# Nanobody design against a Roseburia DUF4313 domain-containing protein

Target sequence: MNEEIKVIKDDRGVEYKCLTYTSHFTGETDVAFDIQQYMNNGNMYIGLGCNEEGYLEPFADLTVNLGDTTPNYCAYVDTNNLPDAETFIADNELGTFTGFVKRSGYCEYPLYMFNPDKLRELCPDGLAMYEKNKGIVSENKQKNETR

Starting nanobody, numbered sequentially like the target: EVQLVESGGGLVQAGDSLRLSCTASGRTSGIYAVAWFRQAPGKEREFVSVIRLRTGPTDYADSVRGRFSISADSAKNTVYLQMNSLKPEDTAVYYCAVDSTFSRGLQRSEEYYDHWGQGTQVTVSS

Backbone model:
Amino acid sequence: MNEEIKVIKDDRGVEYKCLTYTSHFTGETDVAFDIQQYMNNGNMYIGLGCNEEGYLEPFADLTVNLGDTTPNYCAYVDTNNLPDAETFIADNELGTFTGFVKRSGYCEYPLYMFNPDKLRELCPDGLAMYEKNKGIVSENKQKNETR
Amino acid sequence: EVQLVESGGGLVQAGDSLRLSCTASGRTSGIYAVAWFRQAPGKEREFVSVIRLRTGPTDYADSVRGRFSISADSAKNTVYLQMNSLKPEDTAVYYCAVDSTFSRGLQRSEEYYDHWGQGTQVTVSS
């Protein structure tokens, strides 16, 4: 039973499901999820926002876009700018490390396969648009989508 | 509160080009998407184009696809609409509008936009 996902609310009353990101530098921050696609290759973008004085402001980008096309639901994680990102992903069951790492400059970026059910719970409209644009349709989903 | 000012409208001839600007001021950090709409006399306001600021995706109404191009200059808090191969049916007041809602994708319907400029007139004569 999935009872209690945290919610943050902006000044207009819009609610965003959030998770706690724990940073060695700034402590705990409740972050909401923005799922989009990068323009140049359609790779999944996951951005994190936090509540600042009644607005959701950008906190960080969880993903990084490195020129090559990633498999569906996969994205390189920006462990360079978010050193606690892999712990955050694991603690919240957001995804699984694929074993692939790509170097870019002096940095290495792990490729994660994200859990679509978790992403849908956190950002349903963003994931739906991602899936639509990628042509991801399962035979068993058609019944739920007609409602 | 965010304020939007459109500029660059005018009278041009069919086949000409024109570039509109939409400059944002005030609380600009929460702007996630910027769209252009237009309204001809006696008609409902209609979607023209939209850009998602952080990731760059764009969308266009079919009537302008291939002729119009939307872009952004974040350093100037400005979004541009480059309008090429203008036709008399492009005559309208052009409005920019912003979506301040976190994590919302590209939207064509005006009800998703919560701040609007005053508009700039574009007139295309034959």

All structures and outcomes here were predicted by computation, and none was measured in an experiment.

Trial 1. Predicted binding by the S29F/V34E/S103Y variant trailed that of the running best, the starting nanobody. No reliable complex emerged, so the new contacts were unknown. Binder Ser29 in CDR1 had hydrogen-bonded to target Glu57, which a phenylalanine side chain cannot do. Binder Val34 had made no stable contact, while Ser103 in CDR3 had rested against target Asp34, where tyrosine may have been too large.

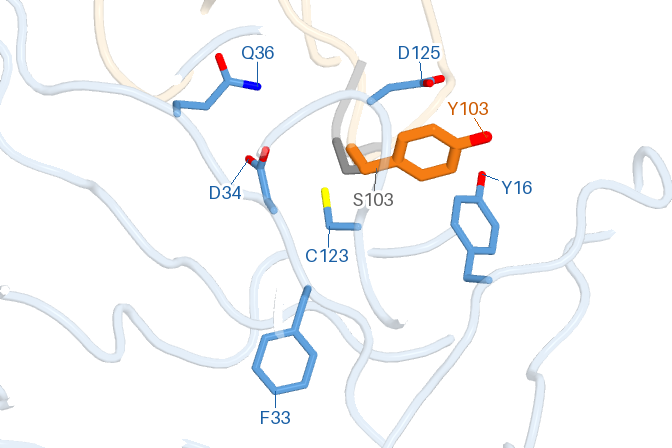
Close-up of S103Y near target Phe33, Asp34 and Gln36, with the old side chain gray, the new one orange and target residues blue. In every panel, a dashed line is a polar contact in that particular model; a bond that most other predictions lack is treated as absent in the text.

Trial 2. With S100N/T101S/S103Y in place, predicted binding was weaker than for the running best, and the pose was again uncertain. In CDR3, Ser100 had hydrogen-bonded to target Arg12 through its backbone, and Thr101 had bonded to the same arginine. Tyr103 was common to both trials, making its bulk a suspect, though it was never tested alone.

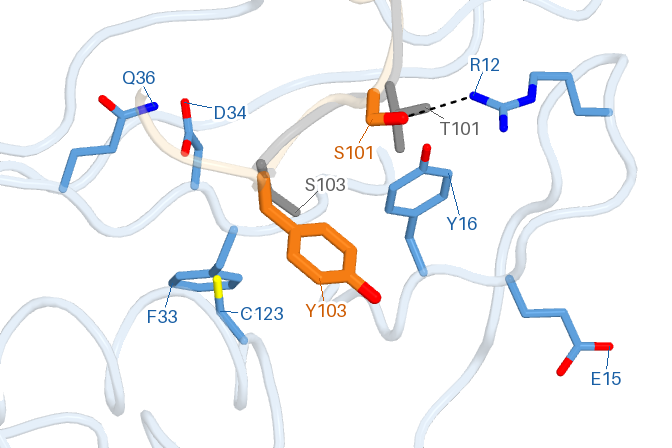
Close-up of S103Y and T101S with target Arg12, Tyr16 and Asp34.

Trial 3. Modelled engagement of the target by the R52M/T55V/D114K variant waned, leaving no dependable pose. The swaps removed the charges behind two salt bridges, from binder Arg52 in CDR2 to target Asp34 and from binder Asp114 in CDR3 to target Arg12. Those losses plausibly mattered more than exchanging Thr55, which had lain against target Tyr45, for the similarly sized valine.

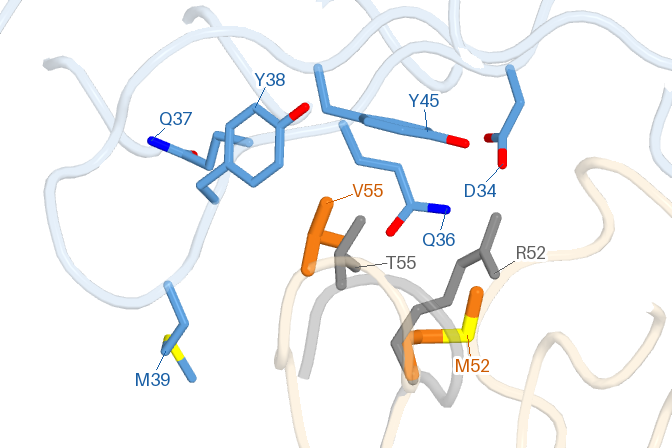
Close-up of T55V and R52M with target Asp34, Gln36, Tyr38 and Tyr45.

Trial 4. Predicted binding, given G30S/T55V/S103A, rose sharply. Binder Ser30 met target Tyr55, where glycine had made no lasting contact. Val55 gave up threonine's backbone hydrogen bond to target Met39 but lay against Tyr38 as well as Tyr45, suggesting that these rings suited a nonpolar neighbor. Ala103 kept the contact with target Asp34. No swap could be credited alone, and all three were carried forward in the new running best.

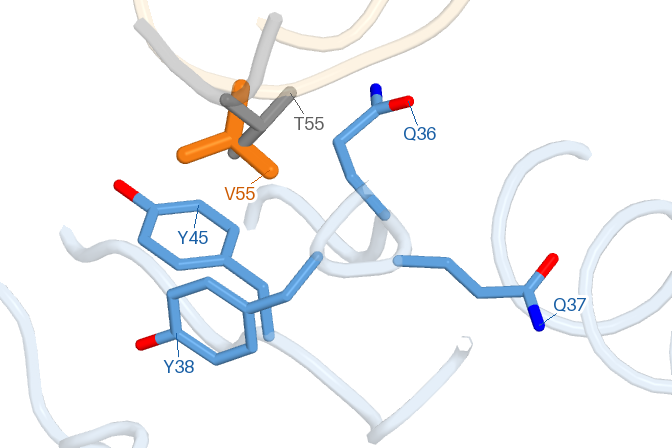
Close-up of T55V with target Gln36, Gln37, Tyr38 and Tyr45.

Trial 5. Binding-wise, the S29D/R54W/P57Y variant was predicted to be severely impaired, and it could not be placed reliably. Asp29 put a negative charge where serine had bonded to target Glu57. In CDR2, Trp54 could not reproduce the salt bridge from Arg54 to target Asp61, and Tyr57 added bulk where proline had only grazed target Gln36 and Met39.

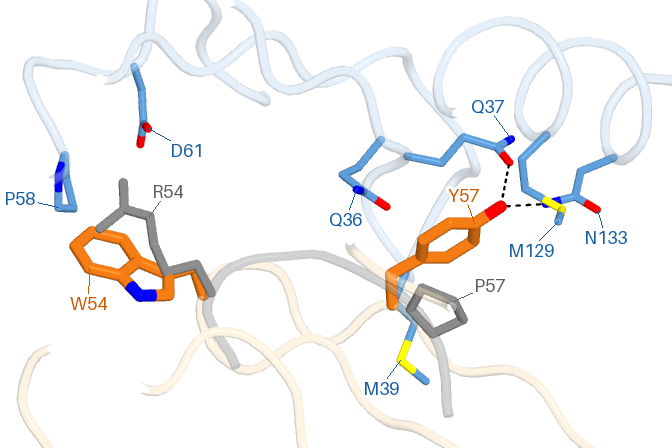
Close-up of P57Y and R54W with target Gln36, Met39, Pro58 and Asp61.

Trial 6. Predicted binding by the S30E/F102Y/D114S variant fell far behind that of the running best, with no credible pose. Phe102 in CDR3 had nestled among target Tyr16, Ala32, Phe33, Asp34, Leu48, Gly49 and Leu56, a largely nonpolar pocket that may not have accommodated an added hydroxyl. The variant also gave up the charge pairing with target Arg12 and placed an acid where Ser30 had met target Tyr55.

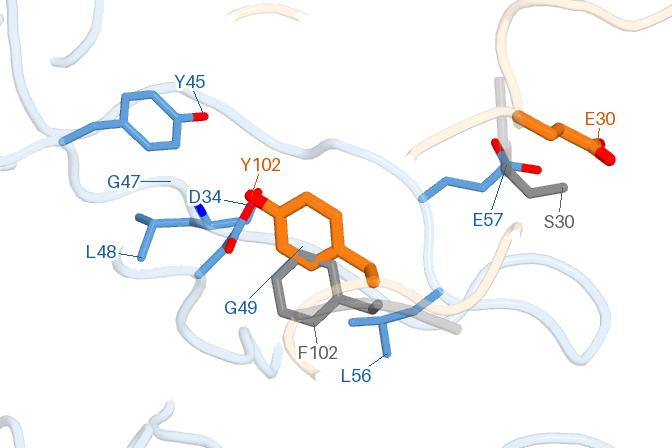
Close-up of F102Y and S30E with target Asp34, Leu48, Gly49, Leu56 and Glu57.

Trial 7. With Y32R/G56M/F102L in place, modelled binding was much weaker than for the running best, and the complex was unresolved. Tyr32 in CDR1 had touched target Leu56 and hydrogen-bonded to its backbone, while Gly56 in CDR2 had only skimmed the target. Leucine kept position 102 hydrophobic but may have filled the pocket less well than a flat ring.

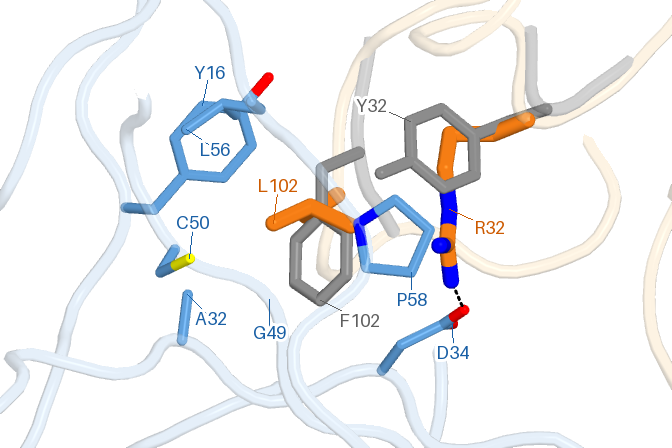
Close-up of F102L and Y32R with target Tyr16, Ala32, Leu56 and Pro58.

Trial 8. Predicted engagement by the V55T/P57N/A103S variant waned greatly, and no trustworthy pose remained. Two swaps restored starting residues, returning hydroxyls to the positions facing target Tyr38, Tyr45 and Asp34. This fitted a benefit from Val55 or Ala103, but losing the rigid Pro57 could also have unsettled CDR2.

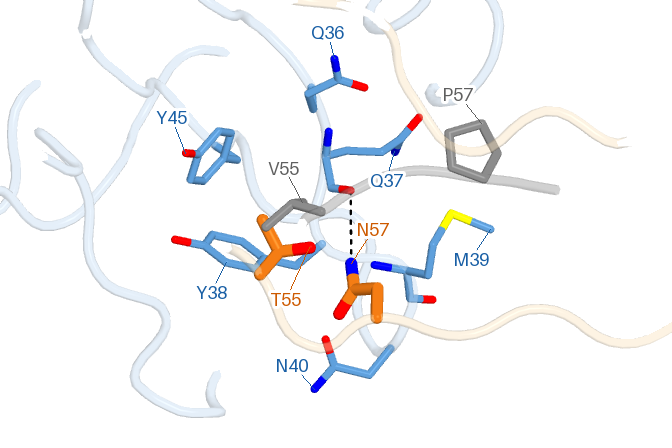
Close-up of V55T and P57N with target Tyr38, Met39 and Tyr45.

Trial 9. Computed binding, given R27F/S29D/D114R, dropped steeply, with no reliable placement. Arg27 in CDR1 had formed salt bridges with target Glu53 and Glu57, which phenylalanine could not. Asp29 risked repelling that same Glu57, and Arg114 risked repelling target Arg12. All three swaps thus appeared to work against the local charges.

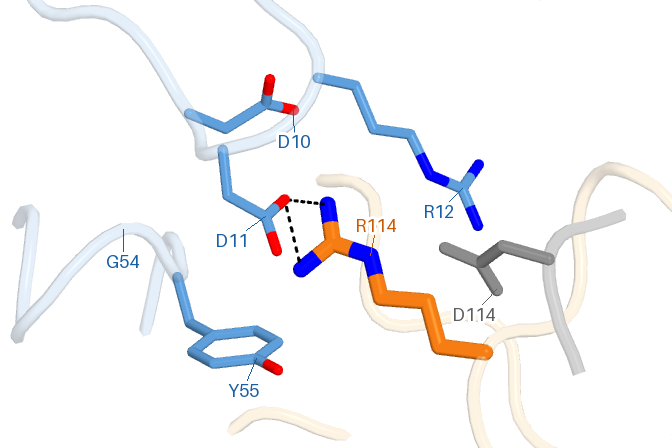
Close-up of D114R with target Asp10, Asp11 and Arg12.

Trial 10. Binding-wise, the S30E/G56F/S100R variant was predicted to be impaired. Glu30 kept the contact with target Tyr55, and Phe56 only brushed target Met39. Where Ser100 had scarcely reached target Arg12, Arg100 lay against Arg12 and Tyr55 and formed a salt bridge with Asp11. Its positive charge sat close to that of Arg12, however, which may have offset the gain.

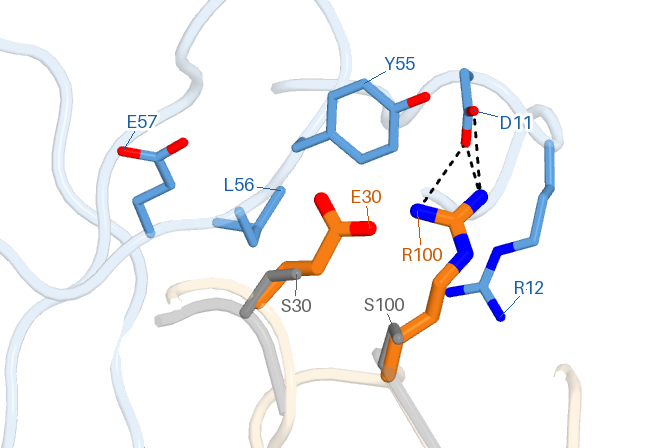
Close-up of S100R and S30E with target Asp11, Arg12, Tyr55 and Glu57.

Trial 11. Predicted binding by the S100T/G105L/Y112D variant far surpassed that of the running best. Thr100 hydrogen-bonded to target Arg12 without adding charge. Leu105 extended the CDR3 interface onto helical target residues Asp125 and Met129, which glycine had not engaged, and binder Tyr32 gained a contact with target Pro58. Position 112 made no stable contact before or after, so its role was unexplained. All three swaps were carried forward in the new running best.

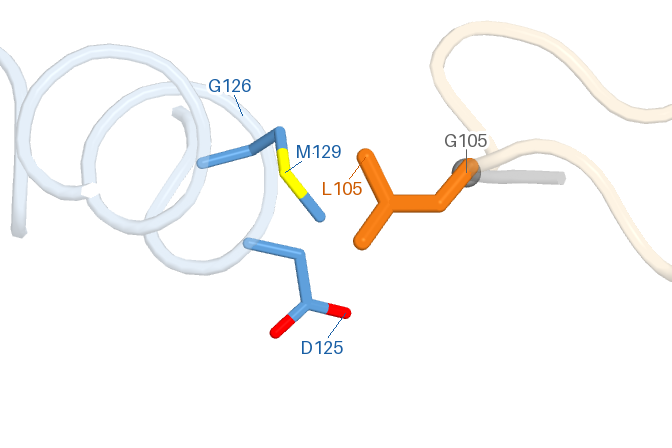
Close-up of G105L with target Asp125, Gly126 and Met129.

Trial 12. With S29R/F102R/D114W in place, predicted binding was far weaker than for the running best, and no convincing complex formed. Phe102 had occupied its pocket and made a backbone hydrogen bond to target Tyr16, and burying arginine there would probably be costly. Trp114 could not form a salt bridge with target Arg12. Any attraction between Arg29 and target Glu57 was insufficient to compensate.

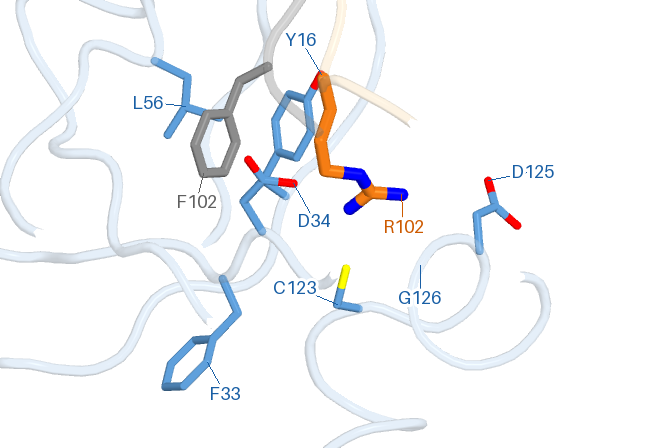
Close-up of F102R with target Tyr16, Phe33, Asp34 and Leu56.

Trial 13. Modelled engagement by the V55W/G56V/F102V variant waned markedly, leaving its position uncertain. Val102 was probably too short to fill the pocket. In CDR2, Trp55 may have crowded target Tyr38 and Tyr45, where valine had fitted, and Val56 may have restricted a backbone that glycine had left flexible.

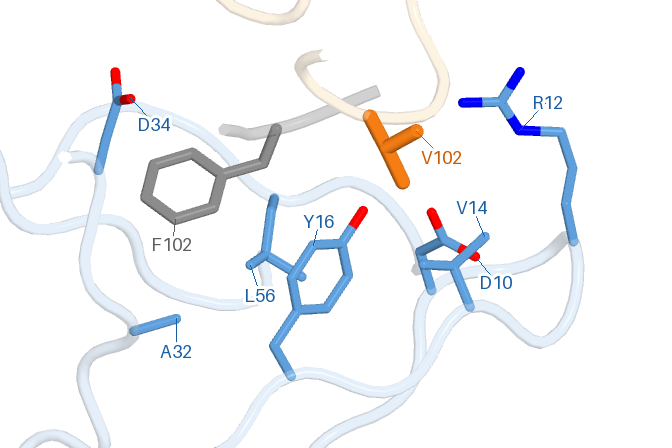
Close-up of F102V, with the variant laid onto the earlier design's pose, beside target Tyr16, Ala32, Asp34 and Leu56.

Trial 14. Predicted binding, given Y32I/T100I/A103I, dropped heavily, and the pose became unreliable. Isoleucine side chains could not supply the hydrogen bonds that Tyr32 and Thr100 had made to target Leu56 and Arg12. Ile103, like tyrosine earlier, may have been too bulky beside target Asp34.

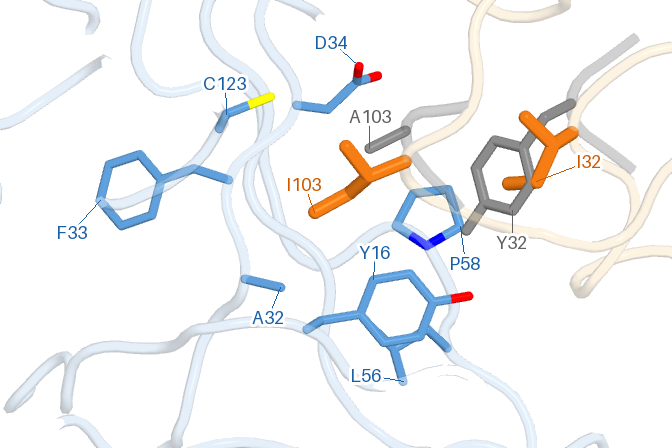
Close-up of A103I and Y32I with target Asp34, Leu56 and Pro58.

Trial 15. Binding-wise, the S30D/T100I/L105T variant was predicted to be greatly impaired. Asp30 still met target Tyr55 but brought its negative charge near Glu57. Ile100 lay against target Arg12 and Tyr55 without threonine's hydrogen bond, and the shorter Thr105 reached Met129 but no longer Asp125. Binder Arg27 and Tyr32 also lost their respective contacts with target Tyr55 and Pro58, suggesting that CDR1 had loosened.

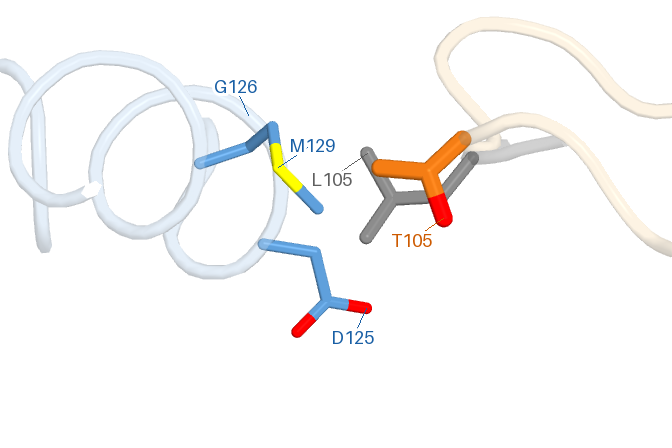
Close-up of L105T with target Asp125, Gly126 and Met129.

Trial 16. Predicted binding by the R27L/S29N/P57D variant lagged far behind that of the running best. Arg27 had engaged the target's Glu52 backbone, Tyr55 ring and Glu57 charge, whereas Leu27 held no contact. Asn29 lost the hydrogen bond to Glu57, and Asp57 only grazed target Met39, against which proline had packed. Binder Arg52 and Val55 gained contacts around target Gln36, but the salt bridge to Asp34 disappeared. The lost polar anchors probably outweighed those gains.

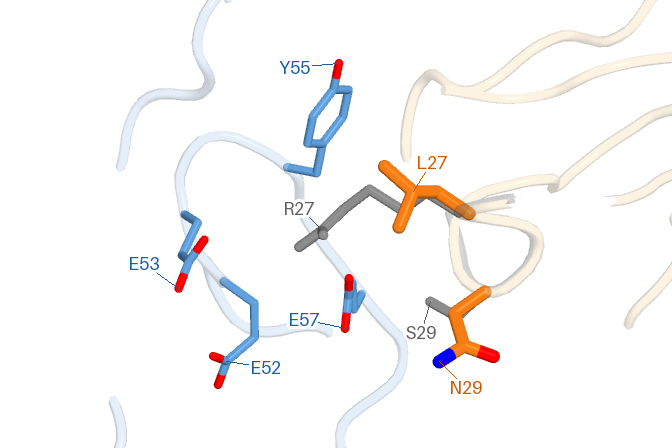
Close-up of R27L and S29N with target Glu52, Glu53, Tyr55 and Glu57.

Trial 17. With R52S/T101E/D114E in place, computed binding was weaker than for the running best. Ser52 hydrogen-bonded to target Gln36 but could not replace arginine's salt bridge with Asp34. Glu101 touched target Val14 instead of bonding to Arg12. Glu114 preserved the salt bridge with Arg12, so the other two swaps seemed likelier causes.

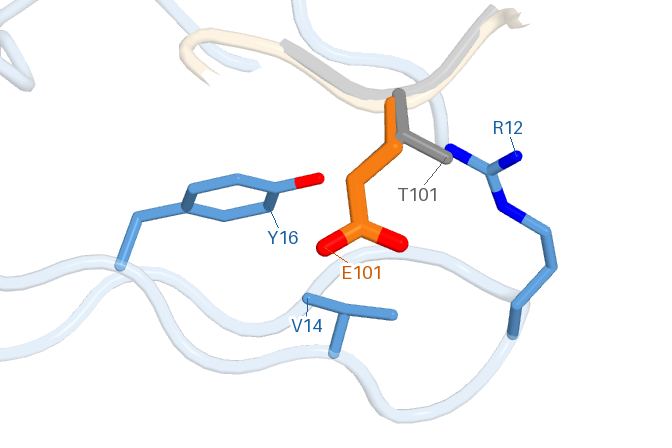
Close-up of T101E with target Arg12, Val14 and Tyr16.

Trial 18. Predicted engagement by the R27H/R54I/P57W variant waned. His27 hydrogen-bonded to target Glu57 but lacked arginine's salt bridge and wider reach. Ile54 traded the salt bridge with target Asp61 for contact with Tyr45. Trp57 bonded to the target's Gln37 backbone and lay against Gln37, Met39 and Asn133, and Val55 also gained contacts nearby. Yet binder Arg52 lost target Asp34, and Ser30 lost target Tyr55. The added packing apparently did not repay three lost salt bridges.

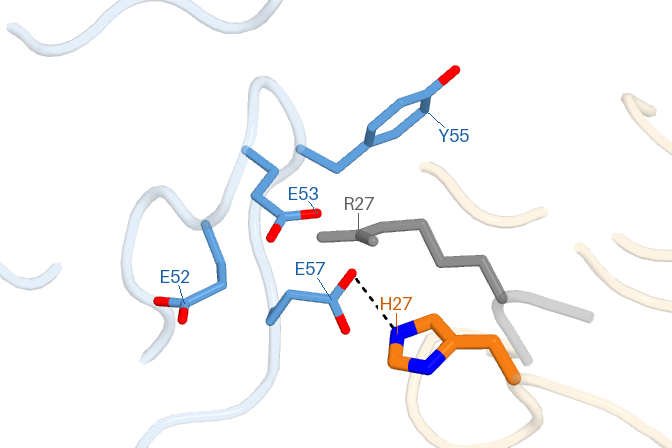
Close-up of R27H with target Glu52, Glu53, Tyr55 and Glu57.

The best design overall came from trial 11 and carried G30S/T55V/S100T/S103A/G105L/Y112D. Its interface was modelled with confidence, and its predicted binding far exceeded that of the starting nanobody.

Final sequence: EVQLVESGGGLVQAGDSLRLSCTASGRTSSIYAVAWFRQAPGKEREFVSVIRLRVGPTDYADSVRGRFSISADSAKNTVYLQMNSLKPEDTAVYYCAVDTTFARLLQRSEEDYDHWGQGTQVTVSS

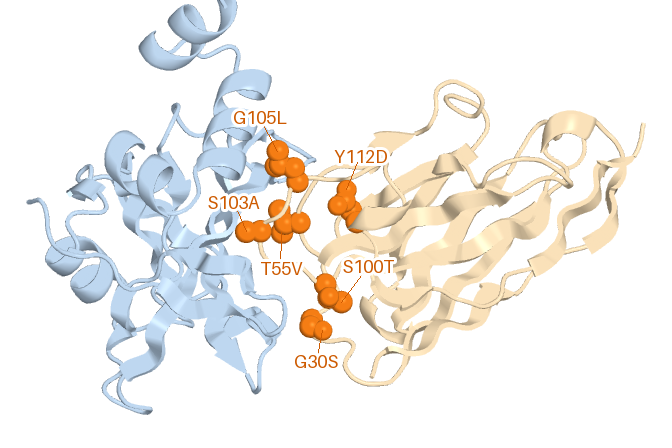
The whole final complex, with the target pale blue, the binder pale orange and side chains that differ from the start shown as orange spheres.

Because every trial combined swaps, the preferences at single positions remained inferences. The predictions favored phenylalanine at binder position 102, in the pocket lined by target Tyr16, Ala32, Leu48 and Leu56, with a small residue at 103. Around this core they favored complementary charges: binder Arg27, Arg52 and Arg54 facing target Glu57, Asp34 and Asp61, respectively, and an acid at 114 facing target Arg12. Hydroxyl-bearing residues supplied hydrogen bonds, from Ser29 to target Glu57, Tyr32 to the target Leu56 backbone, and Thr100 and Thr101 to target Arg12. Modest side chains extended the packing, with Ser30 on target Tyr55, Val55 on target Tyr38 and Tyr45, and Leu105 on the target helix at Met129.

The predictions argued against replacing Phe102, adding bulk at 103, placing acids at 29 or 30 near target Glu57, putting positive charge at 100 or 114 beside target Arg12, and trading salt bridges for extra packing.